# Mutating a nanobody against an Arthrobacter DUF1918 protein

The surface covered by this nanobody consisted mostly of beta strands, with exposed tryptophan, histidine and tyrosine side chains, flanked by a short helix and an acidic loop. It belonged to a DUF1918 domain-containing protein from Arthrobacter, and the sequence shown may be just one domain.

Target: MPSASTSPCRTNAPARRVRHISSIHRGDYVEARSGDHVYYRGEVRDTAPGLATLWLNDEESGMHTAVSTEDFTIWRTQR

Starting nanobody: QVQLVESGGGLVQAGGSLRLSCAASGFTFSIILSGWYRQAPGKQRELVAAISSDGITDYGDSVKGRFTISRGNAKNTVYLQMNSLSVEDTAVYYCARAVRVRLPGGVVLSYEYWGQGTQVTVSS

Predicted complex (target, then binder):
Amino acid sequence: MPSASTSPCRTNAPARRVRHISSIHRGDYVEARSGDHVYYRGEVRDTAPGLATLWLNDEESGMHTAVSTEDFTIWRTQR
Amino acid sequence: QVQLVESGGGLVQAGGSLRLSCAASGFTFSIILSGWYRQAPGKQRELVAAISSDGITDYGDSVKGRFTISRGNAKNTVYLQMNSLSVEDTAVYYCARAVRVRLPGGVVLSYEYWGQGTQVTVSS
Repeated sequence: MPSASTSPCRTNAPARRVRHISSIHRGDYVEARSGDHVYYRGEVRDTAPGLATLWLNDEESGMHTAVSTEDFTIWRTQR
Repeated sequence: QVQLVESGGGLVQAGGSLRLSCAASGFTFSIILSGWYRQAPGKQRELVAAISSDGITDYGDSVKGRFTISRGNAKNTVYLQMNSLSVEDTAVYYCARAVRVRLPGGVVLSYEYWGQGTQVTVSS
């Protein structure tokens, strides 16, 4: 079942840029992008808006991942 | 070889205090964030406190005002001062460090390293 790695098949689900991660909550589904490339995607586990950081469970790797908004733009989407 | 070693856990009476320490060694990448997490029996792991490389801190709602995260002078050690402890603070406490890796072509990766955990038990 490696077809999950073909993320372009999700194009029918809108993704919206989130400029302030204080509006993101545990359980939200997000993408972390750099340029036009999605590096991490998954369910949000924790946020620390004062640190410009959120943690997600990355869907591709299965790993808990700390994501800095200094390095990535954050986009809210659906599973 | 990256190592994170927690210490300072143990048994304490409610209302008491503990100080946890996390010594880091072997890191060759920039540490961008250091933090403490905890997992109580039957619960999901949760963020307790975090401190950025610039010294900015954030805390979980349930520990604000009681817990303080800090760094040692050399920044190799991170501390968690836990005051006014209650039975609800009983958990395994994990130290974690997040690093940034910058690769050729503008690629950025994020990784986390975790300690083995130290038990904190608060008796009533």

All structures and binding outcomes here were computed, and none came from an experiment. Numbering is sequential along each chain and follows no antibody scheme. Every mutation was in the binder, and each candidate was built on and compared with the running best, initially the starting nanobody.

## R100K

R100, in CDR3, formed salt bridges with target E70 and D71. The predicted effect of lysine was neutral. K100 bridged only to D71, which suggested that arginine's second salt bridge added little. Arginine stayed.

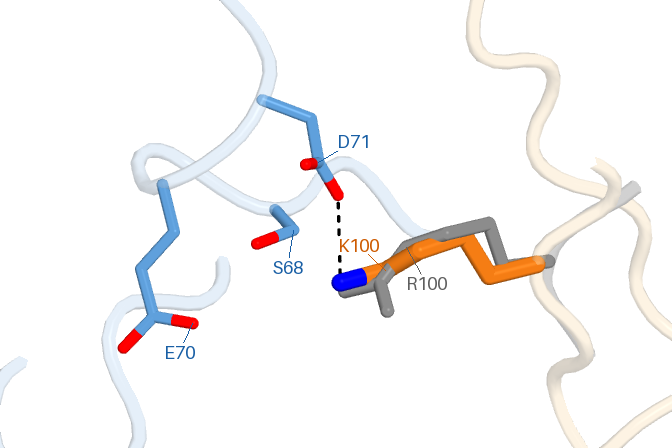
R100K near target S68, E70 and D71, with the old side chain gray, the new one orange and target residues blue. These views use one predicted model apiece and draw its polar contacts as dashes; a bond that most other predictions lack is treated as absent in the text.

## V107P+V108P

Both CDR3 valines became proline: V107 had rested on target Y39, and V108 on target D71 and F72. The predicted gain was large, and this became the running best.

P107 lay against target S34, Y39 and F72, while P108 kept only D71. Binder R45 gained a backbone hydrogen bond to target R45, and binder R100 lost its bridge to target E70. Proline restricts the backbone, so the pair may have held the loop in a shape that suited the aromatic patch.

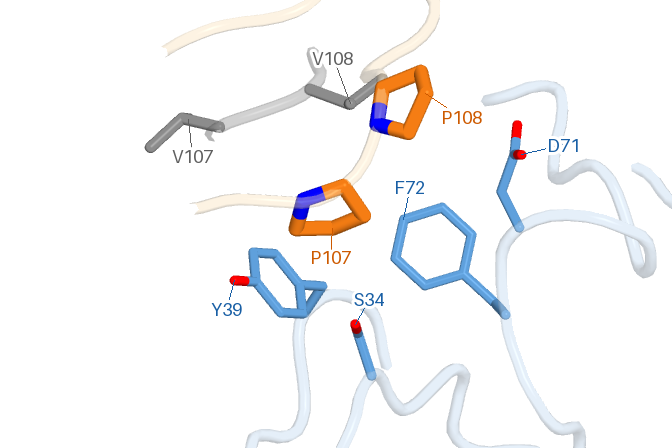
V107P+V108P with target S34, Y39, D71 and F72, the old binder overlaid on the new pose.

## R100K+E112L

In CDR3, R100 paired with target D71, while E112 hydrogen-bonded to target W55 and H64 and touched A66. The calculation strongly disfavored this candidate and gave no reliable pose. Lysine had been tolerated earlier, so the likelier cause was leucine, whose side chain cannot form hydrogen bonds.

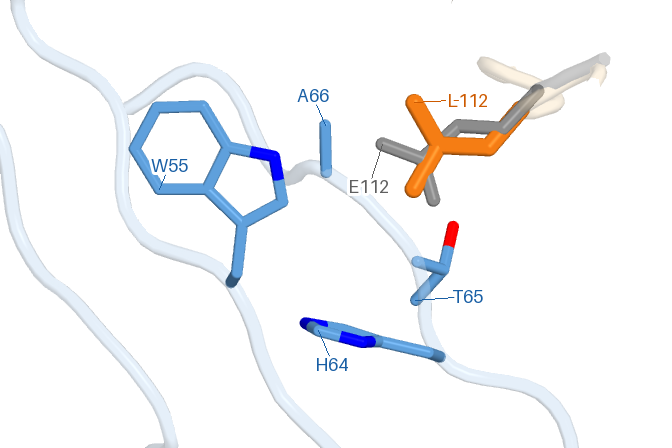
E112L with target W55, H64, T65 and A66.

## L33K+P108N

L33 in CDR1 sat against target W55, and P108 against target D71. The result was a large predicted loss, with the binder's placement uncertain. Burying a charge beside tryptophan could have been costly, as could loosening CDR3.

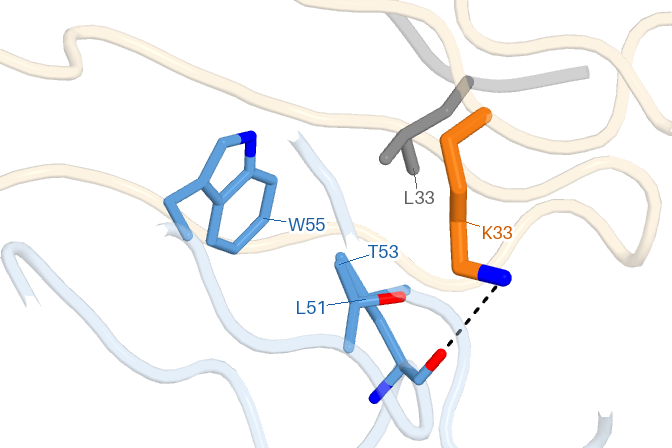
L33K with target L51, T53 and W55.

## A50I+E112Q

A50 in CDR2 touched target W55, which, like target H64, was a hydrogen-bond partner of binder E112. The predicted effect was strongly negative, and no dependable structure emerged. Isoleucine may have crowded the tryptophan, or neutral glutamine may have been a poorer acceptor than glutamate.

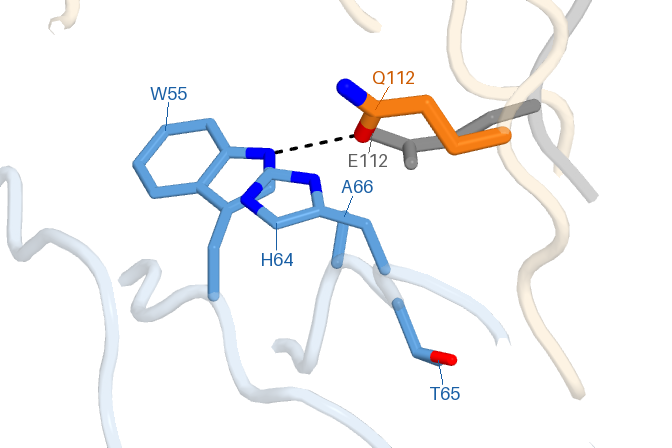
E112Q with target W55, H64, T65 and A66.

## S52Y+D58N

Both positions lay in CDR2, where S52 grazed target L51 and D58 contacted target A48 and L51. The pair was heavily disfavored by the calculation. Without a trustworthy pose, tyrosine's bulk and the loss of aspartate's charge were only possible explanations.

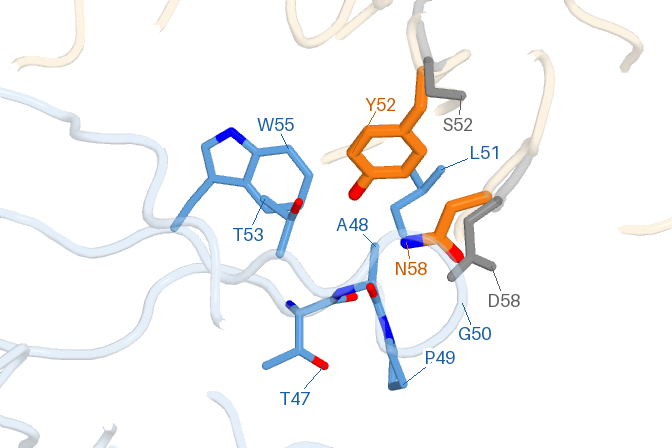
S52Y+D58N overlaid on the earlier pose, with target T47 through L51, T53 and W55.

## T57A

T57 in CDR2 made only marginal contact with target L51. Trimming it to alanine gave a predicted gain and was carried forward. A57 remained peripheral, but neighboring D58 gained a hydrogen bond to the backbone of target G50. The smaller residue perhaps let CDR2 settle against the helix.

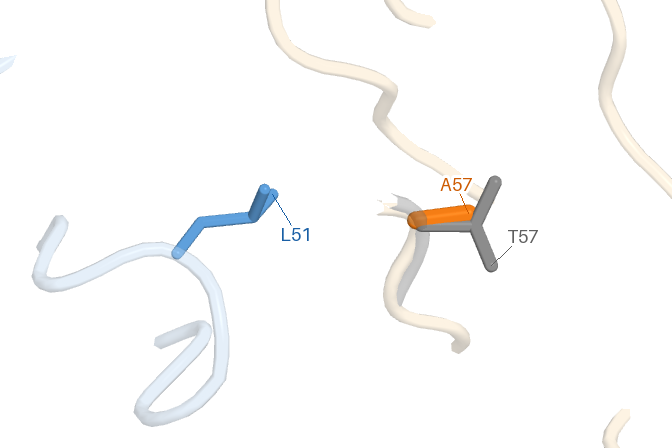
T57A beside target L51.

## A50Y+A57I

Two CDR2 alanines were enlarged: A50, against target W55, and A57, at the fringe of target L51. A large predicted loss followed, and the binder could not be placed reliably. Crowding was plausible, since A50I had also appeared in a disfavored pair and alanine had outranked threonine at 57.

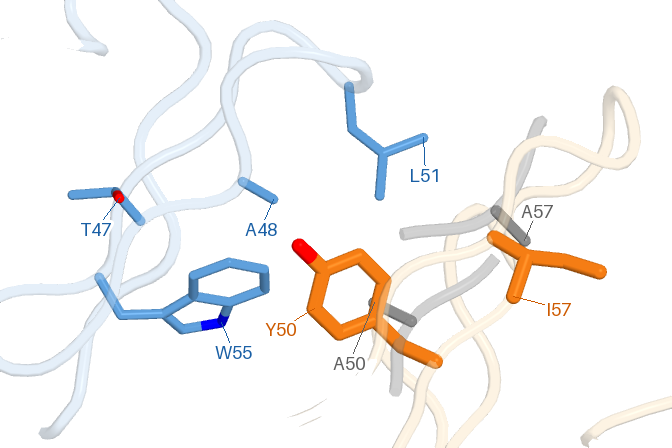
A50Y+A57I with target T47, A48, L51 and W55.

## S110T

S110 in CDR3 hydrogen-bonded to the backbone of target A66. Threonine left the prediction essentially unchanged and was not kept. T110 only brushed A66, so the hydrogen bond appeared dispensable.

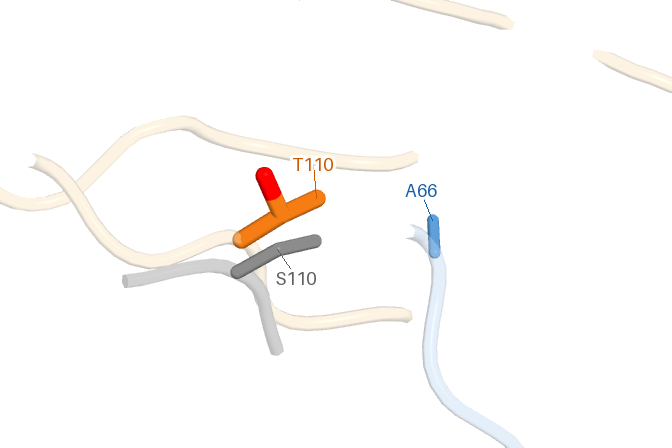
S110T beside target A66.

## D58F+E112D

D58 touched target A48 and L51 and bonded to the G50 backbone, while E112 bonded to target W55 and H64. The calculation came out strongly against the pair, leaving no credible pose. Phenylalanine could not supply the side-chain bond to the helix, and aspartate, one carbon shorter than glutamate, may have fallen short of W55 and H64.

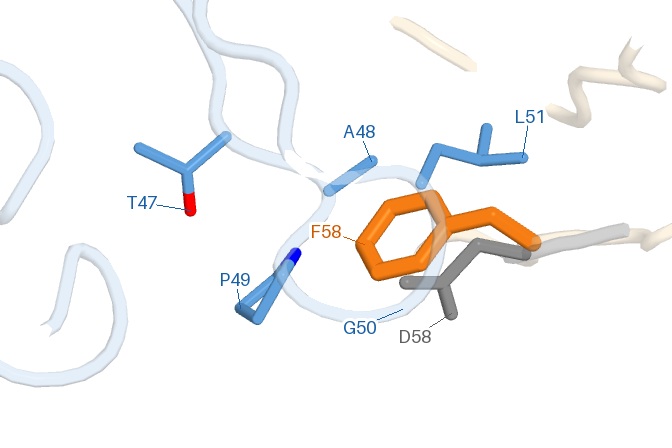
D58F overlaid on the earlier pose, with target T47 through L51.

## P108N+L109W

In CDR3, P108 contacted target D71, and L109 skimmed target Y39, Y40 and F72. The predicted effect was negative. N108 still touched D71 and W109 leaned on Y40. Elsewhere, binder L33 gained packing, but A50 lost it with target W55, as did E112 with target H64. A looser, bulkier loop may have shifted the binder.

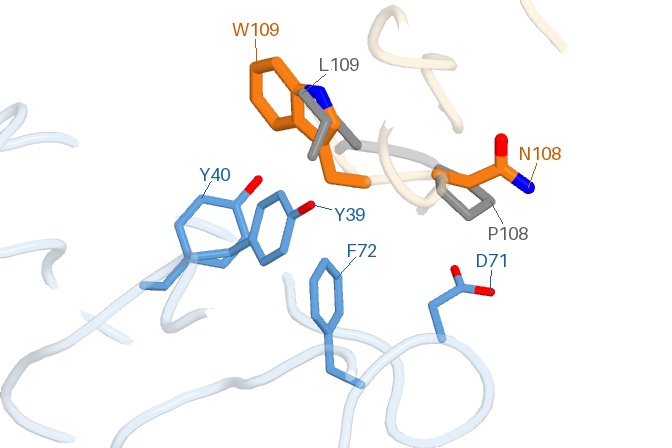
P108N+L109W with target Y39, Y40, D71 and F72.

## S110F

Phenylalanine replaced the serine that bonded to the backbone of target A66. The calculation showed no real preference, so serine remained. F110 lay against target A66 and S68, while some packing on W55 and H64 disappeared. As with threonine, the position seemed tolerant of losing its hydrogen bond.

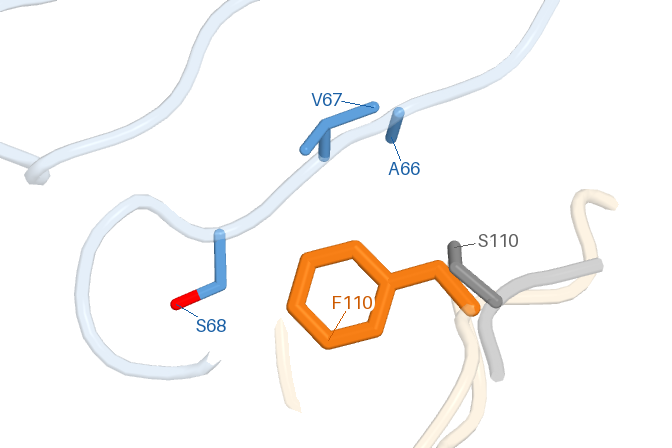
S110F with target A66, V67 and S68.

## S52E+A98V

S52 in CDR2 scarcely reached target L51, and A98 in CDR3 was similarly remote from target A66. This candidate was favored by the calculation and became the running best.

E52 now packed against L51 and V98 against A66, and binder E112 added a hydrogen bond to the A66 backbone. The larger side chains probably filled small gaps, although their separate contributions were unresolved.

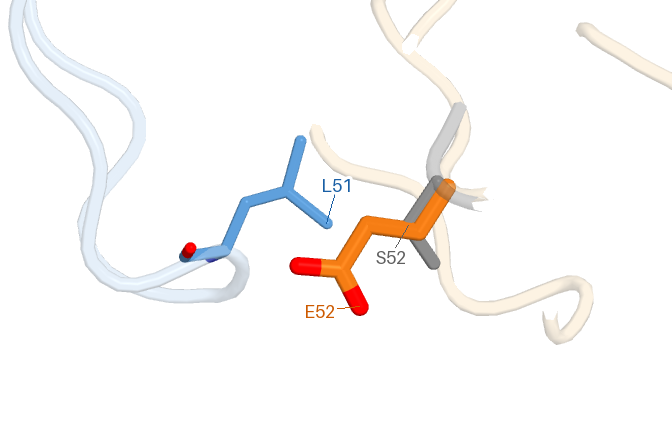
S52E beside target L51.

## V101R+P108V

V101 in CDR3 had no consistent target contact, whereas P108 rested on target D71. The predicted loss was large. Neither new residue held a steady contact, and binder E112 lost its bond to the backbone of target A66. Either mutation could have altered the loop's shape, and arginine found no lasting acidic partner on the target.

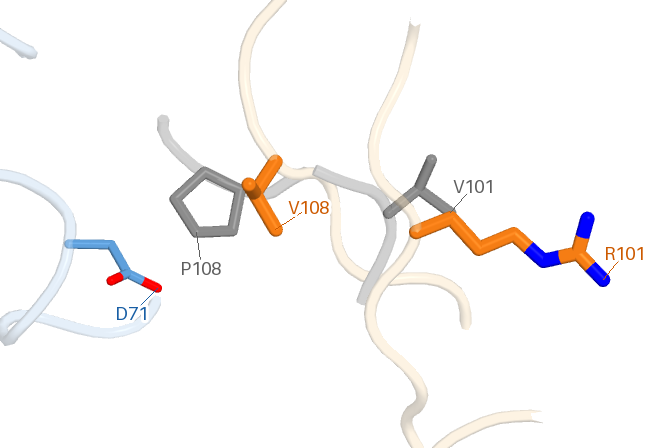
V101R+P108V with target D71.

## I56V

I56 in CDR2 lay against target L51. Shortening it produced neither a predicted gain nor a loss, and isoleucine was retained. Valine kept the contact, so the extra carbon apparently mattered little.

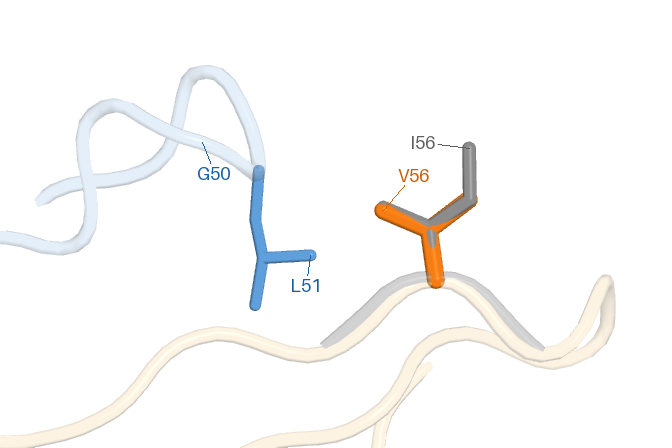
I56V with target G50 and L51.

## I56G+E112V

I56 covered target L51, and E112 bonded to target W55, H64 and the A66 backbone. The predicted effect was sharply negative, with no reliable complex to inspect. Glycine offered no side chain for packing and valine no polar tip, so both may have contributed.

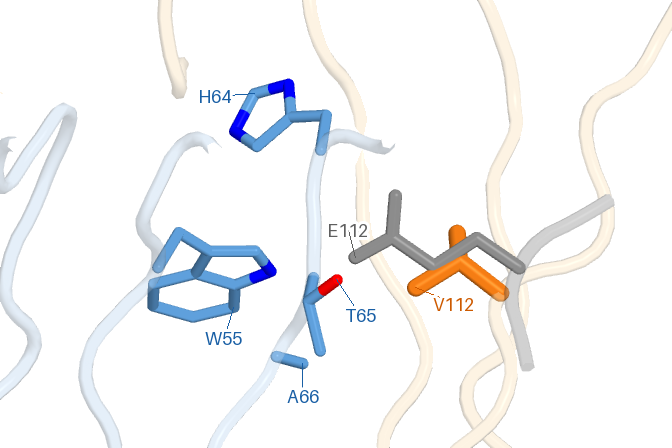
E112V with target W55, H64, T65 and A66.

## E52I+E112I

Isoleucine replaced both E52, which touched target L51, and E112, which bonded to target W55, H64 and A66. The calculation strongly disfavored the result.

I52 still touched L51, but I112 packed against target T65 and A66 without glutamate's hydrogen bonds. Binder D58 also lost its bond to target G50. Nonpolar contact seemed a poor substitute for these polar links.

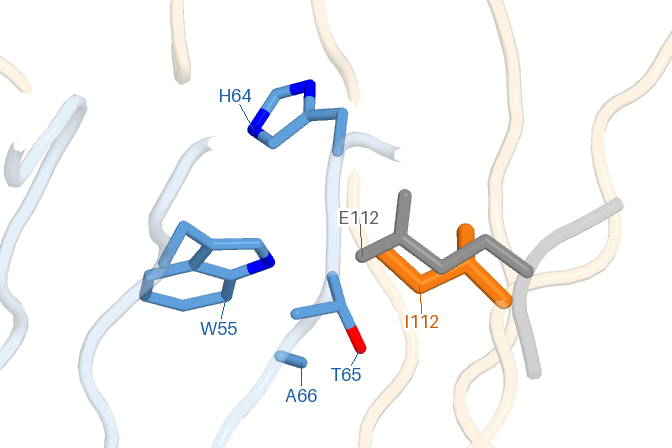
E112I with target W55, H64, T65 and A66.

## A50I+E112L

A50 sat against target W55, and E112 linked that residue with target H64 and A66. Mutating both brought a large predicted loss and an unresolved pose. Crowding and missing hydrogen bonds were again plausible, but neither mutation had been tested alone.

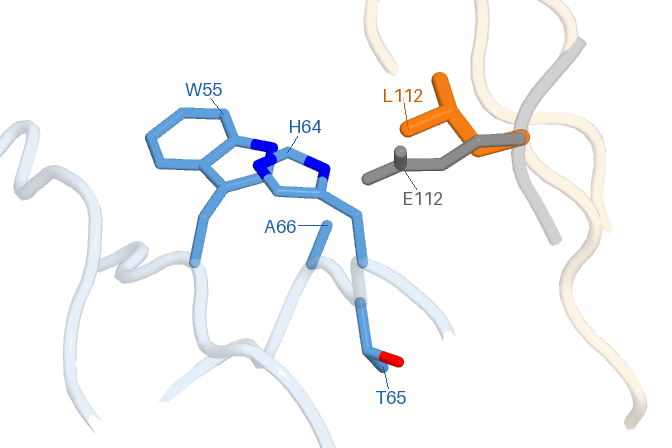
E112L overlaid on the earlier pose, with target W55, H64, T65 and A66.

## E52S+P107V

These mutations restored starting residues at E52, which contacted target L51, and P107, which contacted target S34, Y39 and F72. The predicted effect was negative. S52 hardly reached L51, V107 kept the aromatic contacts but lost S34, and binder E112 lost its bond to target A66. Reduced packing at either site, or a more flexible CDR3, could have been responsible.

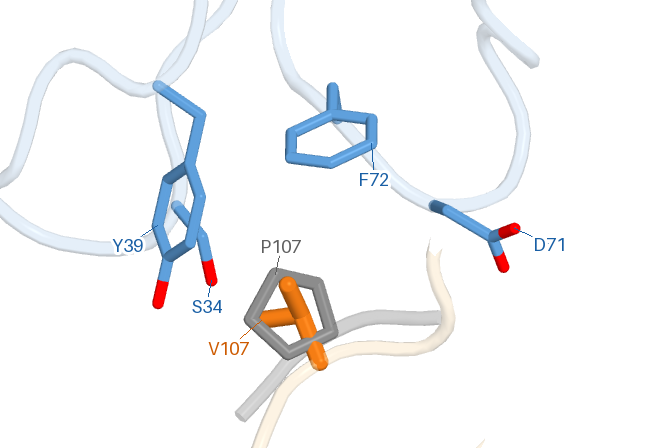
P107V with target S34, Y39, D71 and F72.

## V107P+V108P+T57A+S52E+A98V

The best design overall carried these five mutations. It showed a large predicted gain over the start, with moderate confidence in its modelled interface.

Final nanobody: QVQLVESGGGLVQAGGSLRLSCAASGFTFSIILSGWYRQAPGKQRELVAAIESDGIADYGDSVKGRFTISRGNAKNTVYLQMNSLSVEDTAVYYCARVVRVRLPGGPPLSYEYWGQGTQVTVSS

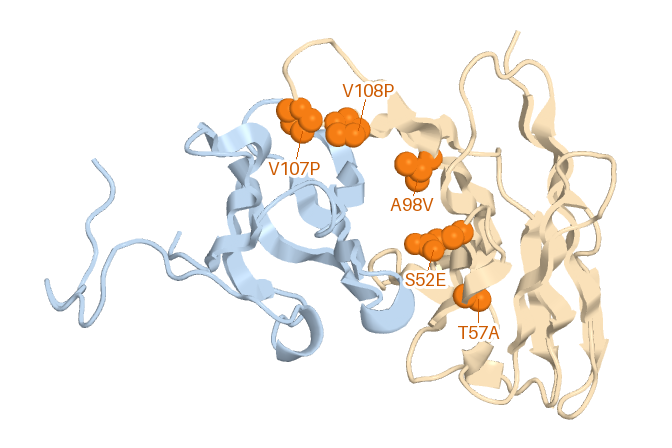
The whole final complex, with the target pale blue, the binder pale orange and side chains that differ from the start as orange spheres.

## What the predictions favored against this target

The modelled interface centered on target W55 and H64. Binder L33, A50 and framework residues Y37, L47 and W114 surrounded them, while E112 supplied hydrogen bonds. Every candidate that replaced E112, even with glutamine or aspartate, was strongly disfavored, although each carried a second mutation.

At the target helix, the predictions favored binder E52 and either isoleucine or valine at 56 against target L51, with a small alanine at 57 and D58 bonding to the helix backbone. In CDR3, they favored prolines at 107 and 108 beside target Y39, F72 and D71, and V98, introduced together with E52, against target A66. Binder position 100 tolerated lysine, and 110 tolerated threonine or phenylalanine.

On the evidence of paired mutations, the binder changes to avoid were losing glutamate at 112, adding bulk at 50, placing a charge at 33, replacing D58, stripping the side chain at 56 and removing either proline.